Q: The site on small ribosomal subunit protein bS6 combines exposed hydrophobic side chains on its strands with a helix rich in lysine and arginine. How can a nanobody cover a greasy surface so close to so much charge?

The target is: MPLYEHVFISRQDLSNAQAESLVEHFGSVLADNGGKVVDSEYWGLKTMAYKINKNRKGHYAFLKTDAPAPAVQEMERLMRLHDDVMRVMTIKVDEHPEGPSIQMQKREERDNRRERR

The starting nanobody is: DVQLVESGGGLVQPGGSLRLSCAASGRPIGLRDLGWFRQAPGKEREFVVAINFLDGTKDAVSLEGRFTISRDNAKNTVYLQINSLRPEDTAVYYCASREISPEEISEDPEDYDYWGQGTLVTVSS

In silico complex, binder last:
Amino acid sequence: MPLYEHVFISRQDLSNAQAESLVEHFGSVLADNGGKVVDSEYWGLKTMAYKINKNRKGHYAFLKTDAPAPAVQEMERLMRLHDDVMRVMTIKVDEHPEGPSIQMQKREERDNRRERR
Amino acid sequence: DVQLVESGGGLVQPGGSLRLSCAASGRPIGLRDLGWFRQAPGKEREFVVAINFLDGTKDAVSLEGRFTISRDNAKNTVYLQINSLRPEDTAVYYCASREISPEEISEDPEDYDYWGQGTLVTVSS
């Protein structure tokens, strides 16, 4: 099946737990439509370089998927209709790289510094 | 891997305009931050302009808004529009790509992991 990467951004006034629940929710949508989430990451609440709908922050989420195009299209359709989702981006890829994204590596470095205080 | 190939360089007159293209392959640019840098002979590589995956842009203030980046994700291509060309704009121009960064549009060449070979722009004096 085709491979995809997705980033979606949710509105800043969600809790971290609510934003993480959206990742699980959309993963279930993909699975119900015949796809598979190979891996997912929640990148956290980030101050953005410019505003989306007057929001200066957004919760970033990342999905690596293996799915037929109709499953991806349905997940994207529901993401764009969701009141809490501000932006959705999808690319088709030839492979999923191993290991965590650079965004997760930055988050781990921050958390490690806080624990070592 | 992302491969980048610049084109469109050449000899131009002062006051002229030029559009550079950067064709990407290997991975789609839709989830990449992209930038243009340049290097004049004997100088360090300098930041020109960048665009993030949300189409936010940042340009070098010293270039007075004469340089505009755009992208076409469907063609997997990045563009640099150069207006009001001056002799000091003579340089090799490089297209570069990095992982998306929500917090900033980077001016630092060390933040970019893939680079094109460059295209020479010469502005006659």
């Amino acid at each position: 099946m085709p491979l995809y990467e997705h980033v979606f951004i949710s509105r800043q006034d969600l809790s971290n737990a609510q934003a993480e629940s959206l990742v699980e929710h959309f993963g279930s949508v993909l699975a119900d439509n015949g796809g598979k989430v190979v891996d997912s990451e929640y990148w956290g609440l980030k101050t953005m370089a410019y505003k989306i709908n007057k929001n200066r922050k957004g919760h970033y989420a990342f999905l690596k998927t293996d799915a037929p195009a109709p499953a991806v299209q349905e997940m994207e359709r529901l993401m764009r209709l969701h009141d809490d989702v501000m932006r959705v981006m999808t690319i088709k890829v030839d492979e999923h790289p191993e290991g965590p994204s650079i965004q997760m590596q930055k988050r781990e470095e921050r958390d490690n510094r806080r624990e070592r205080r | 891997d992302v491969q980048l190939v610049e084109s469109g360089g050449g000899l131009v007159q002062p006051g002229g305009s030029l559009r550079l293209s950067c064709a990407a392959s290997g991975r789609p640019i839709g989830l990449r931050d992209l930038g243009w840098f340049r290097q004049a002979p004997g100088k360090e590589r300098e930041f020109v302009v960048a665009i993030n995956f949300l189409d936010g842009t940042k340009d070098a203030v010293s270039l007075e808004g004469r340089f505009t980046i755009s992208r076409d994700n469907a063609k997997n291509t990045v563009y640099l529009q150069i207006n009001s060309l001056r002799p000091e704009d003579t340089a090799v121009y490089y297209c570069a790509s990095r992982e998306i960064s929500p917090e900033e549009i980077s001016e630092d060449p060390e933040d970019y992991d893939y680079w094109g070979q460059g295209t020479l722009v010469t502005v006659s004096s």

A: We can compare each step's substitutions with the baseline, the best design so far. All structures and outcomes here are computed, with no experimental confirmation. Numbering is sequential along each chain, with no antibody scheme.

Q: What does R27->H/P28->L do in CDR1?

A: The predicted effect is strongly negative. In the baseline, R27 forms a salt bridge with target E5 and P28 rests against target I91. The variant cannot be placed reliably, and either substitution could be responsible.

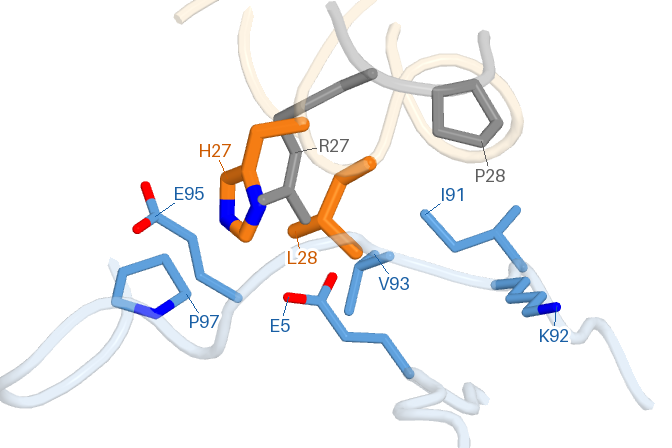
R27->H/P28->L overlaid on the earlier pose near target E5 and I91, with old side chains gray, new ones orange and target residues blue. Only one of the repeated predictions is pictured each time, with dashes for its possible hydrogen bonds; a bond that most other predictions lack is treated as absent in the text.

Q: And P102->W, in CDR3?

A: A large predicted loss. P102 lies against target K46 and Y60, with a backbone hydrogen bond to target A49. No dependable binding mode emerges with tryptophan, perhaps because the loop needs proline's compact, rigid ring.

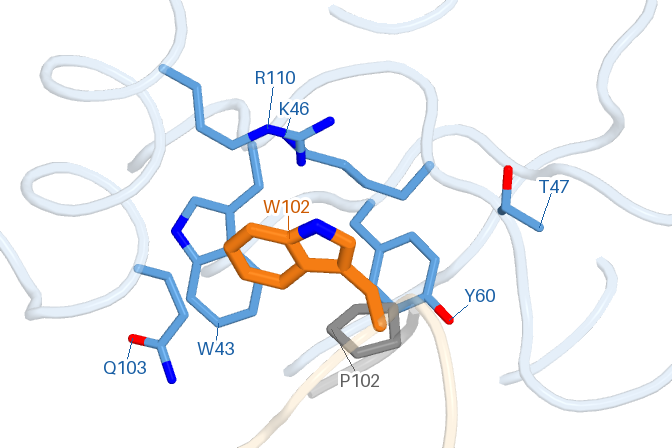
P102->W beside target W43, K46 and Y60.

Q: What about its neighbour, S101->E?

A: This variant is predicted to bind much more tightly and becomes the baseline. Serine grazes target Q103, whereas glutamate grazes target K106. Binder E103 also trades its salt bridge with target K46 for a hydrogen bond to the backbone of target T47. Negative charge near the basic helix probably helps, though direct contact is sparse.

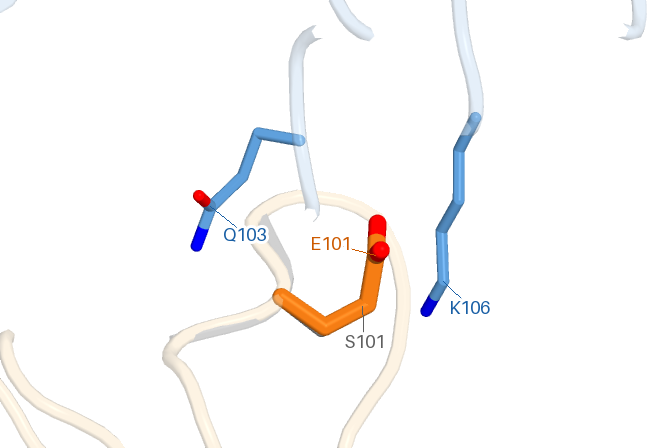
S101->E with target Q103 and K106.

Q: How does G56->L fare in CDR2?

A: It is predicted to be deleterious. Leucine presses against target Y50, which glycine only brushes, while binder L54 loses target I9. The added contact may come at the cost of a loop shape that glycine permits.

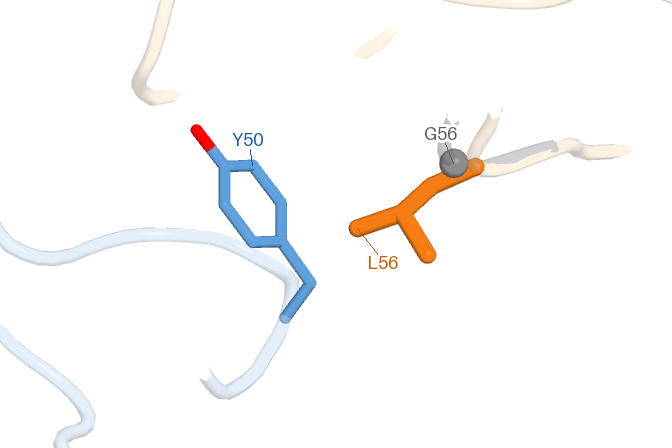
G56->L next to target Y50.

Q: What happens with R27->N/L31->I/E104->L, across CDR1 and CDR3?

A: The predicted loss is large, with no trustworthy placement. The baseline's R27 pairs with target E5, L31 nestles among target E5, V7, M89 and I91, and E104 skims target A49. Lost charge or altered branching in CDR1 could matter, but neither is isolated.

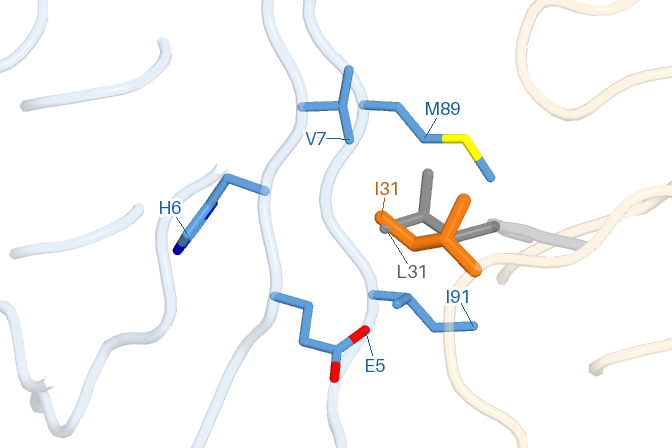
L31->I among target E5, V7, M89 and I91.

Q: And E99->P, in CDR3?

A: The predicted effect is positive, and proline is carried forward. Both residues sit against target I102, so the contacts do not explain the gain. Proline may stiffen the loop in a useful shape.

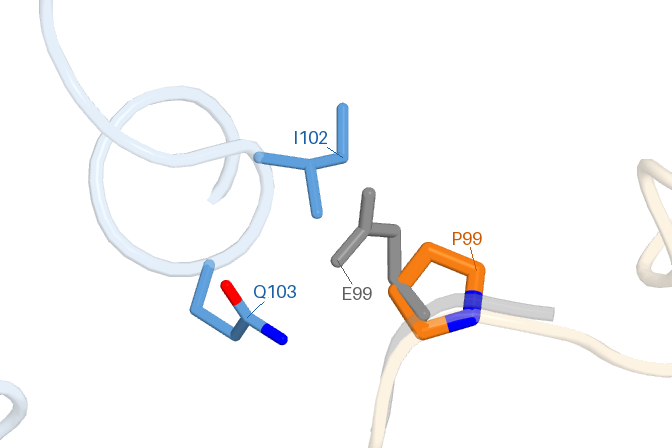
E99->P beside target I102 and Q103.

Q: What does P102->L do in that loop?

A: The variant is predicted to bind far more weakly. Leucine keeps target K46 and Y60 and adds target W43, but the backbone bond to target A49 disappears, and binder E103 lets go of target T47. Extra hydrophobic contact apparently cannot replace the geometry proline sets.

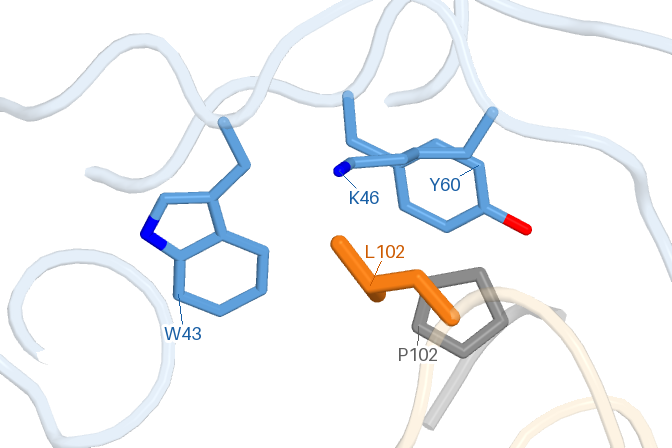
P102->L with target W43, K46 and Y60.

Q: And a small polar residue there, P102->S?

A: It is predicted to be strongly deleterious. Serine exchanges proline's contacts for target T47, and the nanobody shifts, with binder E101 and E103 making new backbone hydrogen bonds. Aromatic, aliphatic and small replacements all fare badly, suggesting that the ring itself matters.

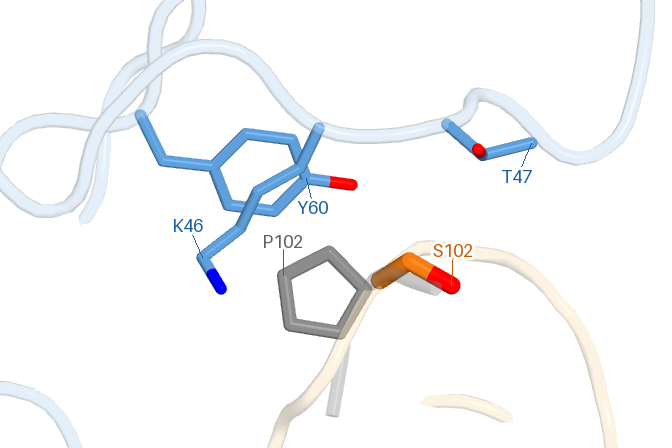
P102->S near target K46, T47 and Y60.

Q: Further along CDR3, what about I105->T?

A: A predicted loss. Isoleucine lightly touches target A49, while threonine has no lasting partner. Even at this edge, a larger nonpolar side chain may offer useful cover.

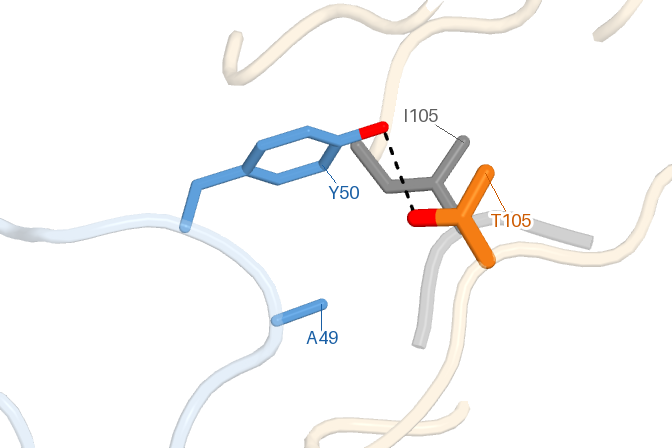
I105->T near target A49 and Y50.

Q: How about G26->R, in CDR1?

A: It is predicted to be neutral, so glycine stays. Both residues scarcely reach target D94, and the opposite charges form no salt bridge.

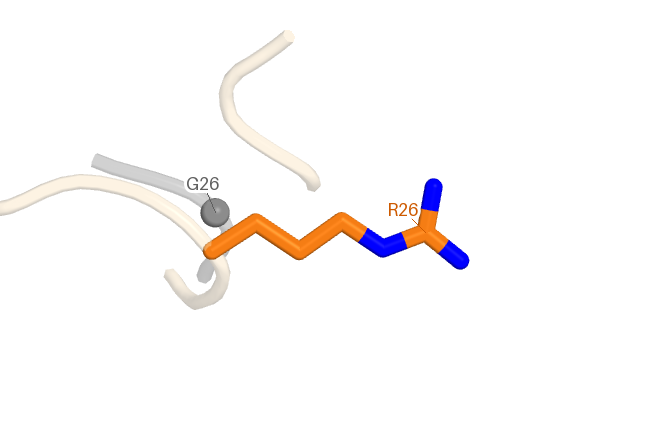
G26->R, with no target residue near enough to draw.

Q: What comes of P99->I, in CDR3?

A: The predicted effect is strongly negative. Proline leans on target I102, but the isoleucine variant finds no convincing arrangement. Since both are nonpolar, proline's advantage probably lies in its shape or backbone constraint.

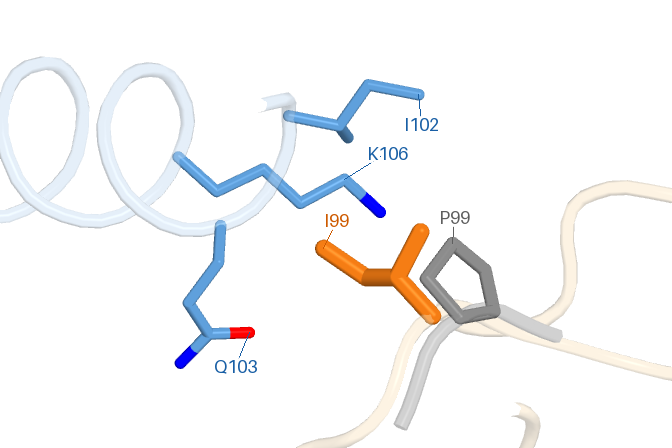
P99->I with target I102, Q103 and K106.

Q: And R27->H/G30->Q/N52->A, across CDR1 and CDR2?

A: That combination is predicted to bind much more weakly. H27 gives up the salt bridge to target E5, which binder L31 also stops touching. Q30 only skims target M89, T90 and I91, while A52 settles against target Y50. The missing bridge is a plausible cause, although R27 never changes alone.

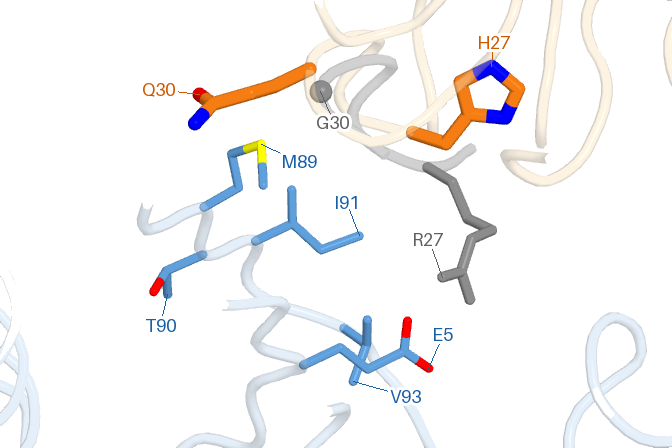
G30->Q and R27->H near target E5, M89 and I91.

Q: What does R98->Q/I100->M/E104->I do in CDR3?

A: It brings a predicted gain, and all three enter the baseline. Glutamine removes a positive charge close to target K106. Methionine keeps isoleucine's contact with target W43 and backbone bond to target Q103, and also reaches target V7 and Y60. Position 104 still just brushes target A49. Less repulsion and fuller packing may both contribute, but their shares are unknown.

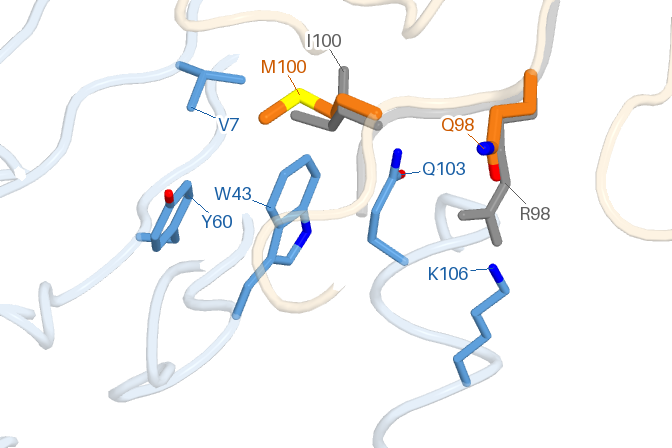
I100->M and R98->Q with target V7, W43, Y60 and K106.

Q: And I104->V, in the same loop?

A: The predicted effect is neutral, and isoleucine remains. Either residue makes only glancing contact with target A49, which may be why one carbon matters so little.

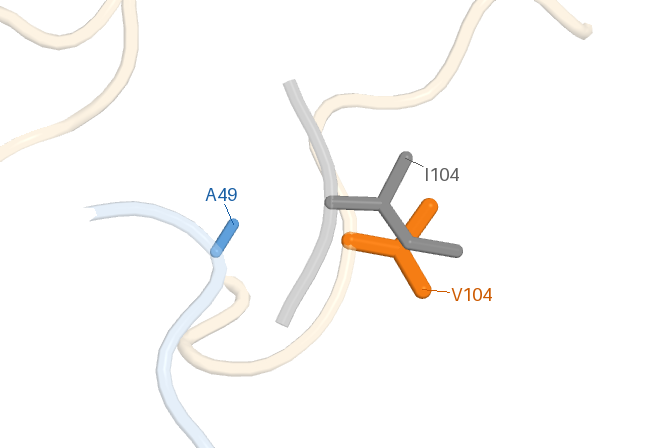
I104->V beside target A49.

Q: What about F53->V/P99->S/E103->N, spanning CDR2 and CDR3?

A: A large predicted loss, leaving the binding mode uncertain. In the baseline, F53 covers target Y60 and M89, P99 meets target I102, and E103 engages target K46 and T47. An aromatic ring, a backbone constraint and a charge vanish together, so none can be singled out.

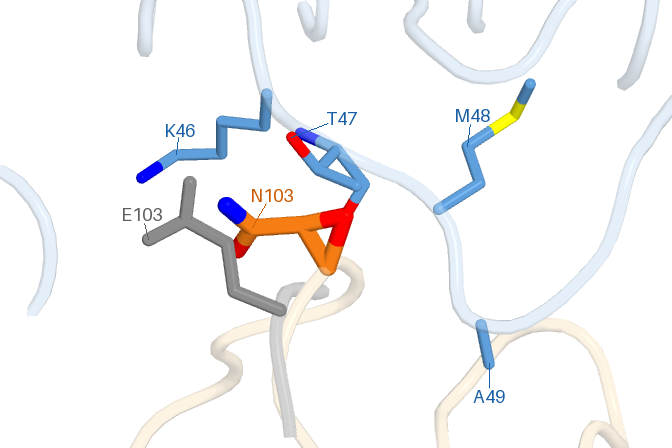
E103->N near target K46, T47 and A49.

Q: How does R32->H/N52->D fare, in CDR1 and CDR2?

A: It is predicted to be beneficial, and both are kept. N52 hardly reaches target A49 and Y50, whereas D52 lies against that tyrosine and hydrogen bonds to it. Neither residue at 32 holds a target contact. Elsewhere, binder F53 gains target V7 as M100 loses it, P99 and M100 close against target Q103, and L54 loses target I9 and I52. The new bond or the reduced positive charge could explain the gain.

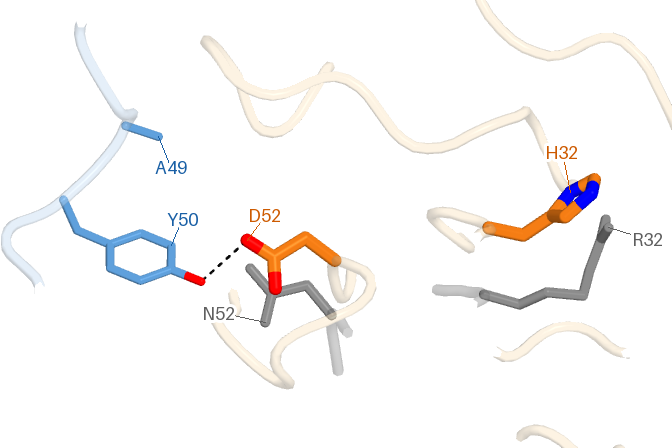
N52->D and R32->H with target A49 and Y50.

Q: Which design comes out best overall?

A: The one carrying R32->H/N52->D/R98->Q/E99->P/I100->M/S101->E/E104->I, which is predicted to bind much more tightly than the start and has a confidently modelled interface.

Its sequence is: DVQLVESGGGLVQPGGSLRLSCAASGRPIGLHDLGWFRQAPGKEREFVVAIDFLDGTKDAVSLEGRFTISRDNAKNTVYLQINSLRPEDTAVYYCASQPMEPEIISEDPEDYDYWGQGTLVTVSS

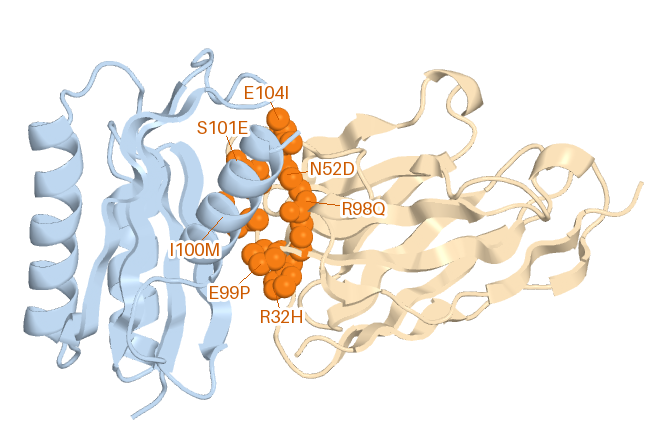
The whole final complex, with the target pale blue, the binder pale orange and side chains differing from the start as orange spheres.

Q: So what does this target want from a binder?

A: Over the strands, the predictions favor nonpolar cover: binder P28 and L31 on target I91, L31 and F53 on target V7 and M89, and M100 on target W43 and Y60. Polar partners border that patch, with binder R27 pairing with target E5 and D52 bonding to target Y50. Support for these comes from contacts and combined substitutions.

Along the basic helix, they favor acidic or neutral side chains. In the final model, binder E101 forms salt bridges with target R107 and R110, binder E103, D108, D111 and D113 pair with basic residues in or just beyond the helix, and Q98 hydrogen bonds to target K106 and R110.

Single substitutions give the clearest support to glutamate at binder position 101 and proline at 99 and 102, followed by glycine at 56 and isoleucine at 105. The predictions argue against trading those prolines or that glycine for bulk and, less certainly, against removing R27 or placing positive charge beside the helix.